Substitutions in a nanobody designed against a LysR-type protein

The target was an HTH lysR-type domain-containing protein from Bacteroidota, possibly a single domain of it.

Target sequence: MNYKIKSRIWIESENGVFLGEGRVRLLKAIADTGSLSKAASSLDMSYKKAWKLLDSINKTAKKPLVITSTGGKGGGGANLTSYGEKVIETFDTINQKCWEFLDNELKNISL

Starting nanobody, numbered sequentially along the chain: EVQLVESGGGVVQPGGSLRLSCVASRIIKRPYTMAWYRQTPGNQRDWLATIDLSGDTRYADSVKGRFTVSRDNAKNTVYLQMNSLRPEDTALYYCRDYWRDYWGQGTLVTVSS

All structures and binding outcomes were predicted from models of the complex, and none was measured.

1. The first design carried p.Tyr32Phe in the binder's CDR1. The tyrosine had formed a hydrogen bond with target Glu85 and rested against Glu85 and Glu89. Predicted binding was weaker than for the starting sequence, which remained the working design. No reliable pose emerged, but since phenylalanine lacks only the hydroxyl, that group probably mattered beside these carboxylates.

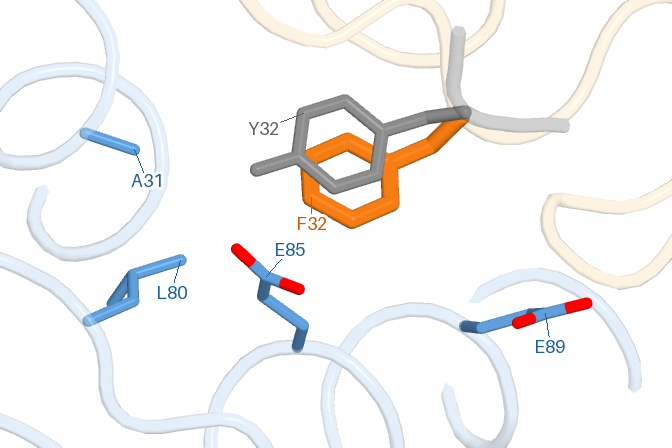
Binder p.Tyr32Phe near target Glu85 and Glu89, with the old side chain in gray, the new one in orange and target residues in blue. Each close-up shows one of several predicted models, with close polar atoms joined by dashes; the text goes by what most predictions agree on, which may be fewer bonds.

2. In CDR3, p.Trp99Met replaced a ring that lay against target Lys28, Leu80 and Ile88. The tryptophan also hydrogen-bonded to Asp32 and, through its backbone, to Lys28. The substitution was expected to hurt greatly and was dropped. The binder could not be placed with confidence; a flexible chain may have suited this site poorly.

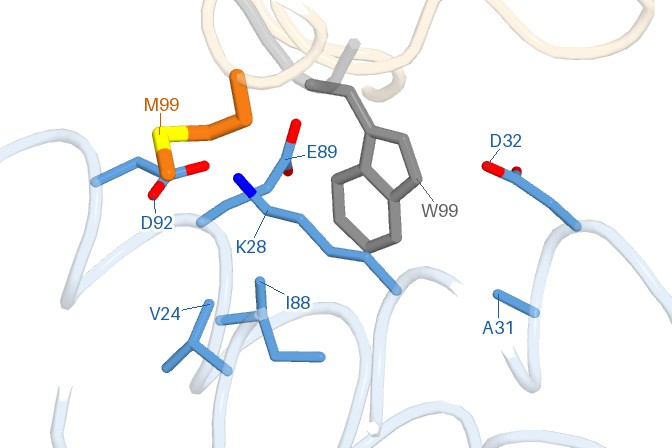
Binder p.Trp99Met, laid onto the earlier pose, near target Lys28, Asp32 and Ile88.

3. With p.Trp99Gly, the same side chain was removed entirely from target Lys28, Asp32, Leu80 and Ile88. This was predicted to be harmless but no improvement, so the working design stood. Glycine only grazed target Arg25 and Lys28, and binder Thr33 lost its hydrogen bonds to Glu89. However, binder Lys29 now met target Asp32, and binder Tyr32 met Lys28. These contacts may have compensated, although why methionine fared so much worse remained unclear.

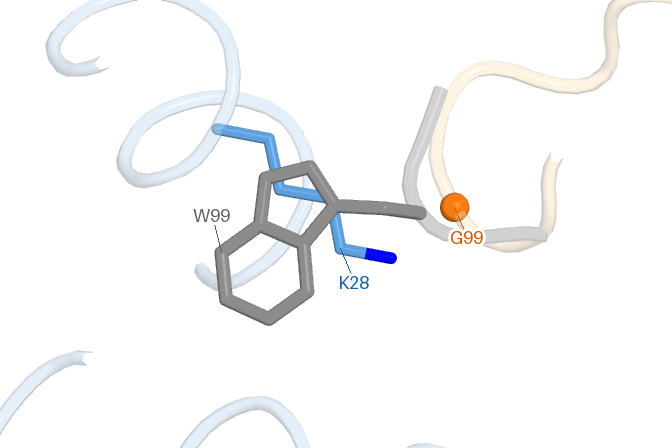
Binder p.Trp99Gly near target Lys28, with the old binder laid onto the new pose.

4. The CDR1 substitution p.Arg30Met took the charge from a residue that formed a salt bridge with target Glu85. Predicted binding was much weaker, and arginine was retained. The model gave no dependable pose. Methionine is long but neutral, so loss of the charge pair was the likely cause.

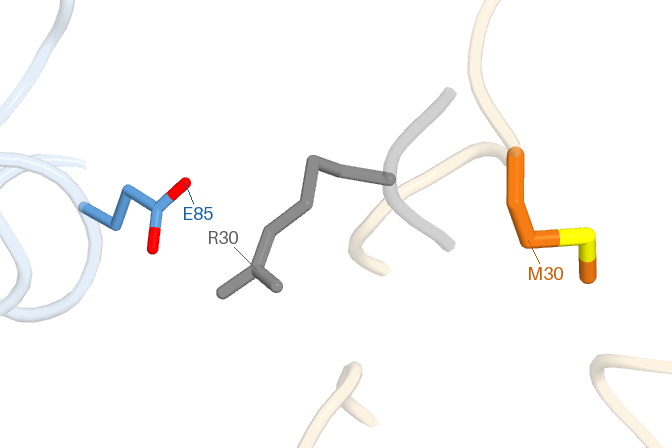
Binder p.Arg30Met, laid onto the earlier pose, beside target Glu85.

5. In CDR2, p.Leu53His altered a residue that leaned on target Glu85 and made a backbone hydrogen bond to Glu89. It was expected to help greatly, and this became the working design. Histidine lay against Glu89 and hydrogen-bonded to it, and the pose shifted. Binder Tyr32 left target Glu85 for Asp92, binder Tyr98 gained a backbone hydrogen bond to Lys28, and binder Trp99 reached Ala31, while binder Trp47 lost its packing on Gln96. A polar ring plausibly suited the glutamate, though the gain could also have come from the rearrangement.

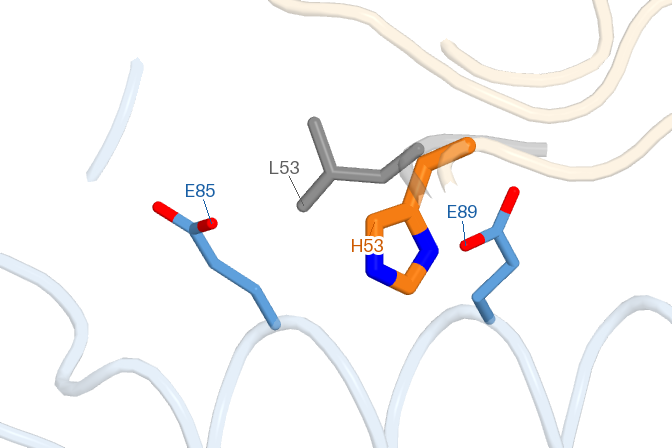
Binder p.Leu53His beside target Glu85 and Glu89.

6. The next design combined p.Tyr32Leu + p.Thr33Arg + p.Thr50Tyr + p.Asp52Pro across CDR1 and CDR2. Binder Tyr32 had contacted target Glu89 and hydrogen-bonded to Asp92. Binder Thr33 and Thr50 had only brushed Glu89 and Gln96, respectively, and binder Asp52 sat near the like charge of Glu89. The set was predicted to be very harmful and was discarded. Its pose was uncertain, and this design alone could not assign the blame.

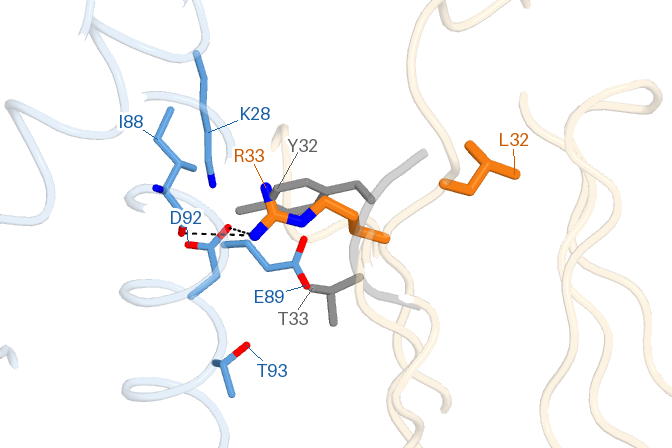
Binder p.Tyr32Leu and p.Thr33Arg near target Glu89, Asp92 and Thr93.

7. Taken alone, p.Thr33Arg put a long, positive side chain where threonine had lightly touched target Glu89. Predicted binding was again far weaker, with no convincing pose, and threonine stayed. Despite the acidic surroundings, there may have been too little room for arginine. This substitution could by itself have accounted for the preceding result.

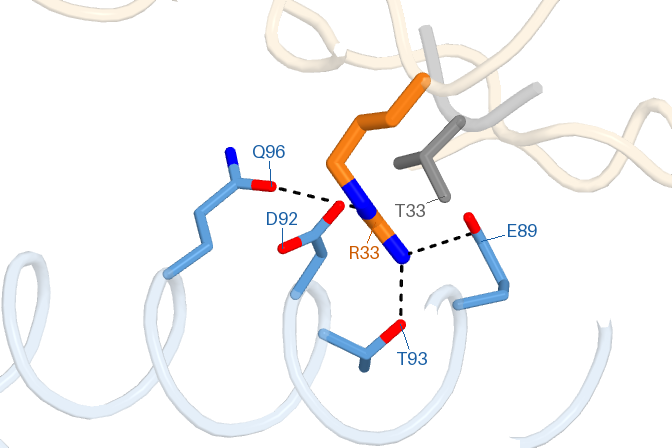
Binder p.Thr33Arg near target Glu89, Asp92, Thr93 and Gln96.

8. One position earlier, p.Tyr32Arg replaced the ring that lay on target Glu89 and Asp92 and hydrogen-bonded to the latter. The change was expected to hurt severely and was not kept. Arginine formed a salt bridge with target Asp32 instead, and binder Asp52 was no longer close to Glu89. The new charge pair apparently could not replace a ring that both packed and donated a hydrogen bond.

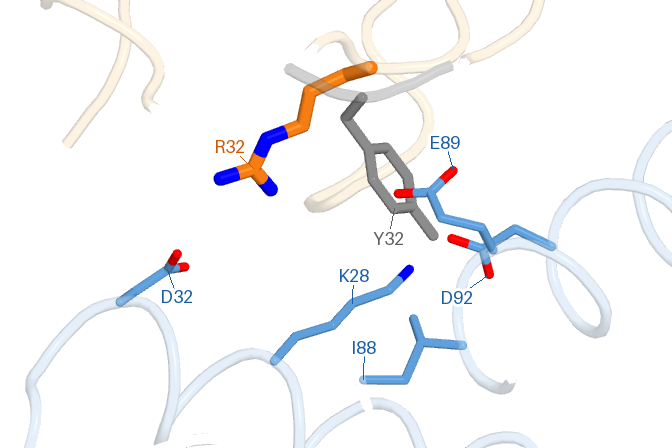
Binder p.Tyr32Arg among target Asp32, Glu89 and Asp92.

9. In CDR3, p.Tyr98Asp exchanged a residue that packed against the target's Gln96 and Trp99 and bonded through its backbone to Lys28. It was predicted to be highly harmful, leaving the working design unchanged. No trustworthy pose was found. Aspartate offered little packing surface and may have been repelled by nearby target Asp92.

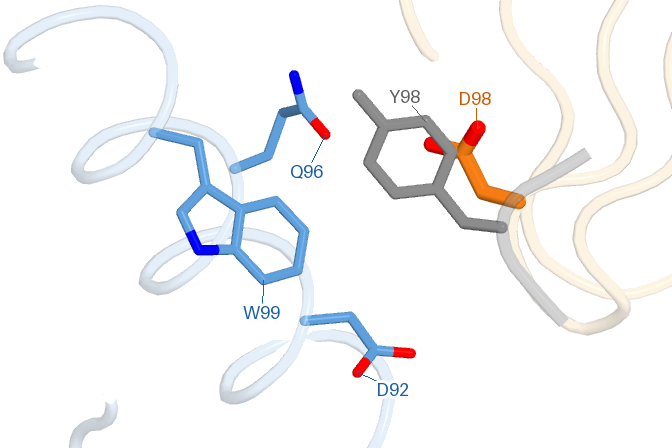
Binder p.Tyr98Asp near target Asp92, Gln96 and Trp99.

10. The substitution p.Tyr98Leu put an aliphatic side chain in place of the same ring against target Gln96 and Trp99. Predicted binding was stronger, and the variant became the working design. Leucine packed on target Asp92 and Gln96 as the pose shifted. Binder Tyr32 returned from Asp92 to Glu85 and framework Trp47 regained Gln96, whereas binder Trp99 gave up target Ala31 and its hydrogen bond to Asp32. Together with the aspartate result, this suggested a site that favored nonpolar packing without needing a ring.

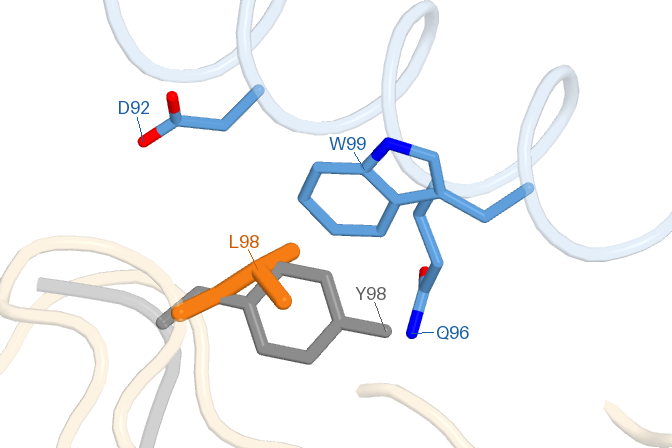
Binder p.Tyr98Leu near target Asp92, Gln96 and Trp99.

11. In CDR2, p.Asp52Leu removed a carboxylate that now formed a salt bridge with target Lys86 while lying close to the like-charged Glu89. This was expected to hurt badly, and aspartate was kept. Leucine pressed against Glu89, which lost its packing with binder Tyr32 and hydrogen bonds with binder Thr33 and His53. Binder Trp99 recovered its bond to target Asp32, but the nonpolar bulk seemed to have disrupted the more important network around Glu89.

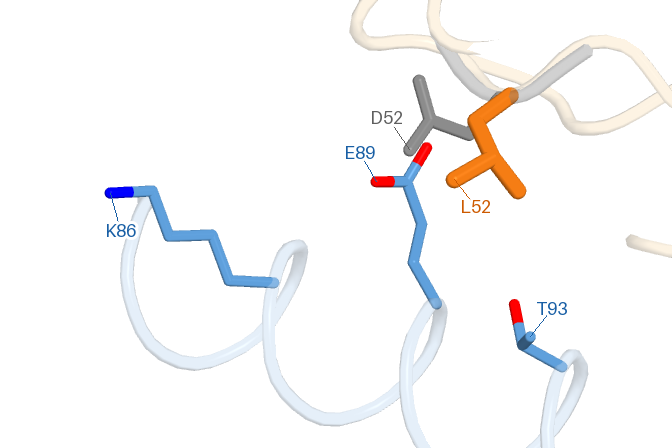
Binder p.Asp52Leu near target Lys86, Glu89 and Thr93.

12. Next door, p.His53Tyr enlarged a residue that rested on target Glu89 and hydrogen-bonded to it through both side chain and backbone. The substitution was predicted to be helpful and was carried forward. Tyrosine kept only the backbone hydrogen bond, so the contacts did not explain the gain.

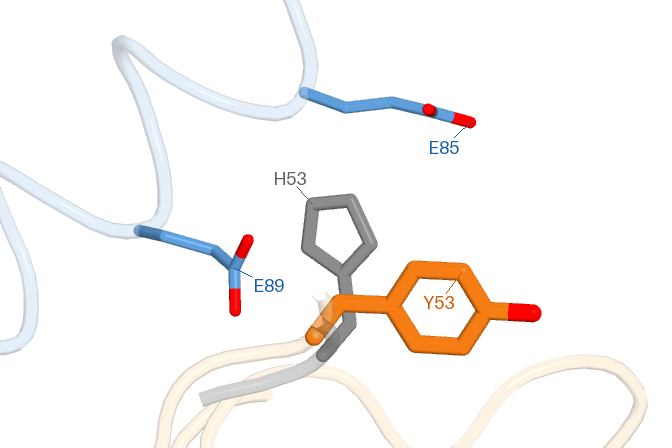
Binder p.His53Tyr beside target Glu85 and Glu89.

13. On this new background, p.Asp52Leu again replaced the aspartate that paired with target Lys86 and lay near Glu89. Predicted binding was much weaker, and the working design was retained. Leucine made only glancing contact with target Glu89 and Thr93. Binder Tyr53 engaged Glu85 and binder Ser54 gained a backbone bond to Glu89, but binder Tyr32 lost both glutamates. As before, leucine appeared to unsettle the neighboring CDR1 contacts.

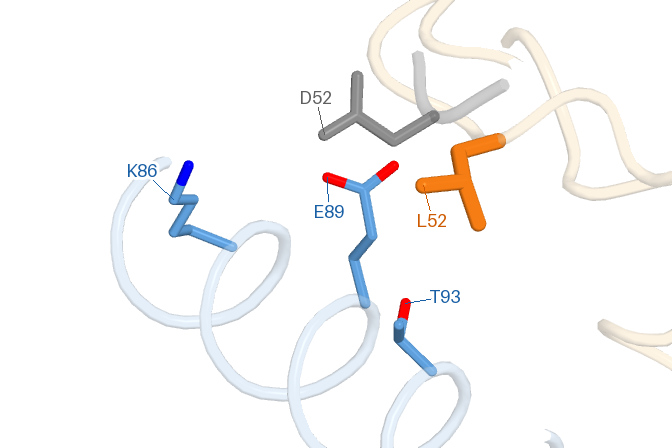
Binder p.Asp52Leu, on the Tyr53 background, near target Lys86, Glu89 and Thr93.

14. All three CDRs changed in p.Pro31Leu + p.Thr50Ser + p.Tyr53Leu + p.Trp99Phe. Binder Pro31 had no stable target contact, Thr50 hydrogen-bonded to target Gln96, and Tyr53 bonded through its backbone to Glu89. Binder Trp99 lay on target Lys28, Leu80, Ile88 and Glu89. The combination was expected to help and became the working design. In it, binder Leu31 stayed clear of the target, Ser50 preserved the bond to Gln96, and Leu53 kept the backbone bond while packing on Glu85. Phe99 retained a backbone bond to target Lys28 and packed on Lys28, Ala31 and Ile88. Binder Asp56 lost a salt bridge to Lys86, and binder Arg96 left the target's Trp99. The smaller ring may have fitted well, but no single substitution could be credited.

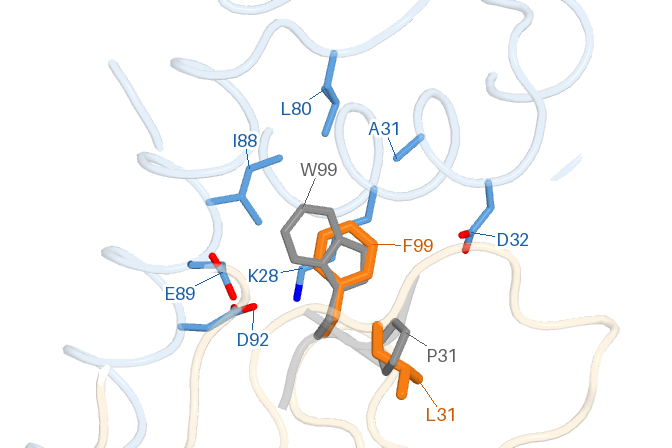
Binder p.Pro31Leu and p.Trp99Phe, with target residues including Lys28, Ala31 and Ile88.

15. Another design combined p.Tyr32Arg + p.Thr33Tyr + p.Met34Arg + p.Phe99Trp. Binder Tyr32 had engaged target Glu85 and Glu89, Thr33 had hydrogen-bonded to Glu89, and Met34 had no lasting target contact. Binder Phe99 had lain on target Lys28, Ala31 and Ile88. The set was predicted to be very harmful and was rejected. No pose was well supported. Arginine at binder position 32 was a suspect, given its earlier result, but the effects could not be separated.

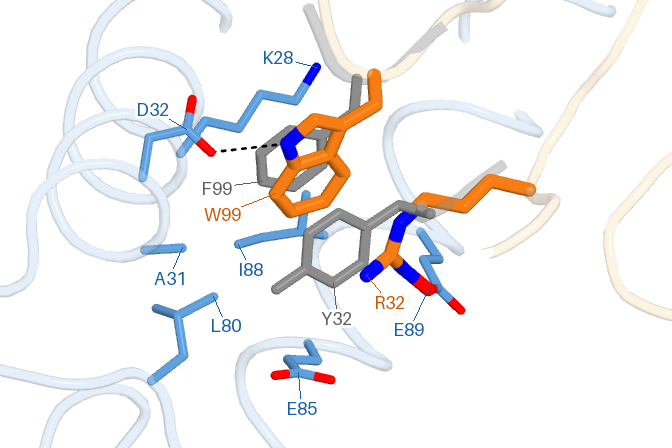
Binder p.Tyr32Arg and p.Phe99Trp, with target residues including Lys28, Glu85, Ile88 and Glu89.

16. With p.Asp52Gly, the binder lost the side chain that paired with target Lys86 and sat near Glu89. Predicted binding was essentially unchanged, so the working design stood. Glycine scarcely reached Glu89. Losing the attraction may have been offset by losing the repulsion, which suggested that leucine's penalty came from its nonpolar bulk more than from the missing salt bridge.

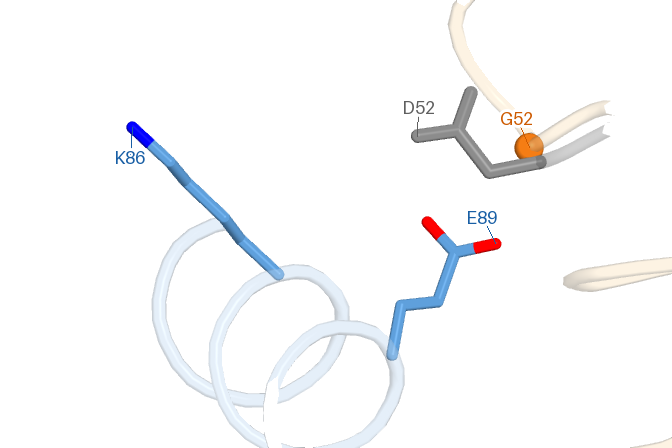
Binder p.Asp52Gly near target Lys86 and Glu89.

The best overall was design 14, with a confidently modeled interface and much stronger predicted binding than the start. It carried p.Pro31Leu + p.Thr50Ser + p.Tyr98Leu + p.Trp99Phe, position 53 having returned to leucine.

Final sequence: EVQLVESGGGVVQPGGSLRLSCVASRIIKRLYTMAWYRQTPGNQRDWLASIDLSGDTRYADSVKGRFTVSRDNAKNTVYLQMNSLRPEDTALYYCRDLFRDYWGQGTLVTVSS

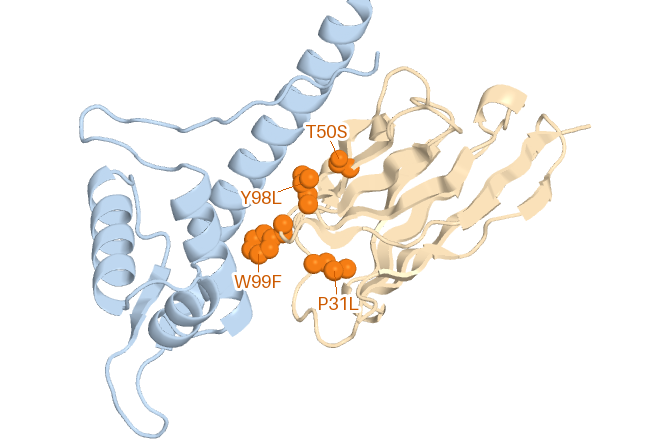
The whole final complex, with the target in pale blue, the binder in pale orange and side chains that differ from the start as orange spheres.

The predictions favored a binder that met the target's helical Glu85 and Glu89 with a positive charge at position 30, a tyrosine with its hydroxyl at 32, and a small hydrogen-bonding threonine at 33. Binder position 52 accepted aspartate or glycine. Leucine, histidine and tyrosine at 53 each appeared in an improved design, so no single side chain seemed required there. Leucine was favored at 98, against target Asp92 and Gln96. Phenylalanine or tryptophan at 99 covered target Lys28 and Ile88, although glycine was tolerated. Binder Trp47, Ser50, Arg58 and Arg100 added modeled contacts with target Gln96, Glu100 and Asp32, but were never tested singly. The predictions disfavored methionine at binder position 30 or 99, phenylalanine at 32, leucine at 52 and aspartate at 98. They also disfavored arginine at 32 or 33, even against this acidic surface.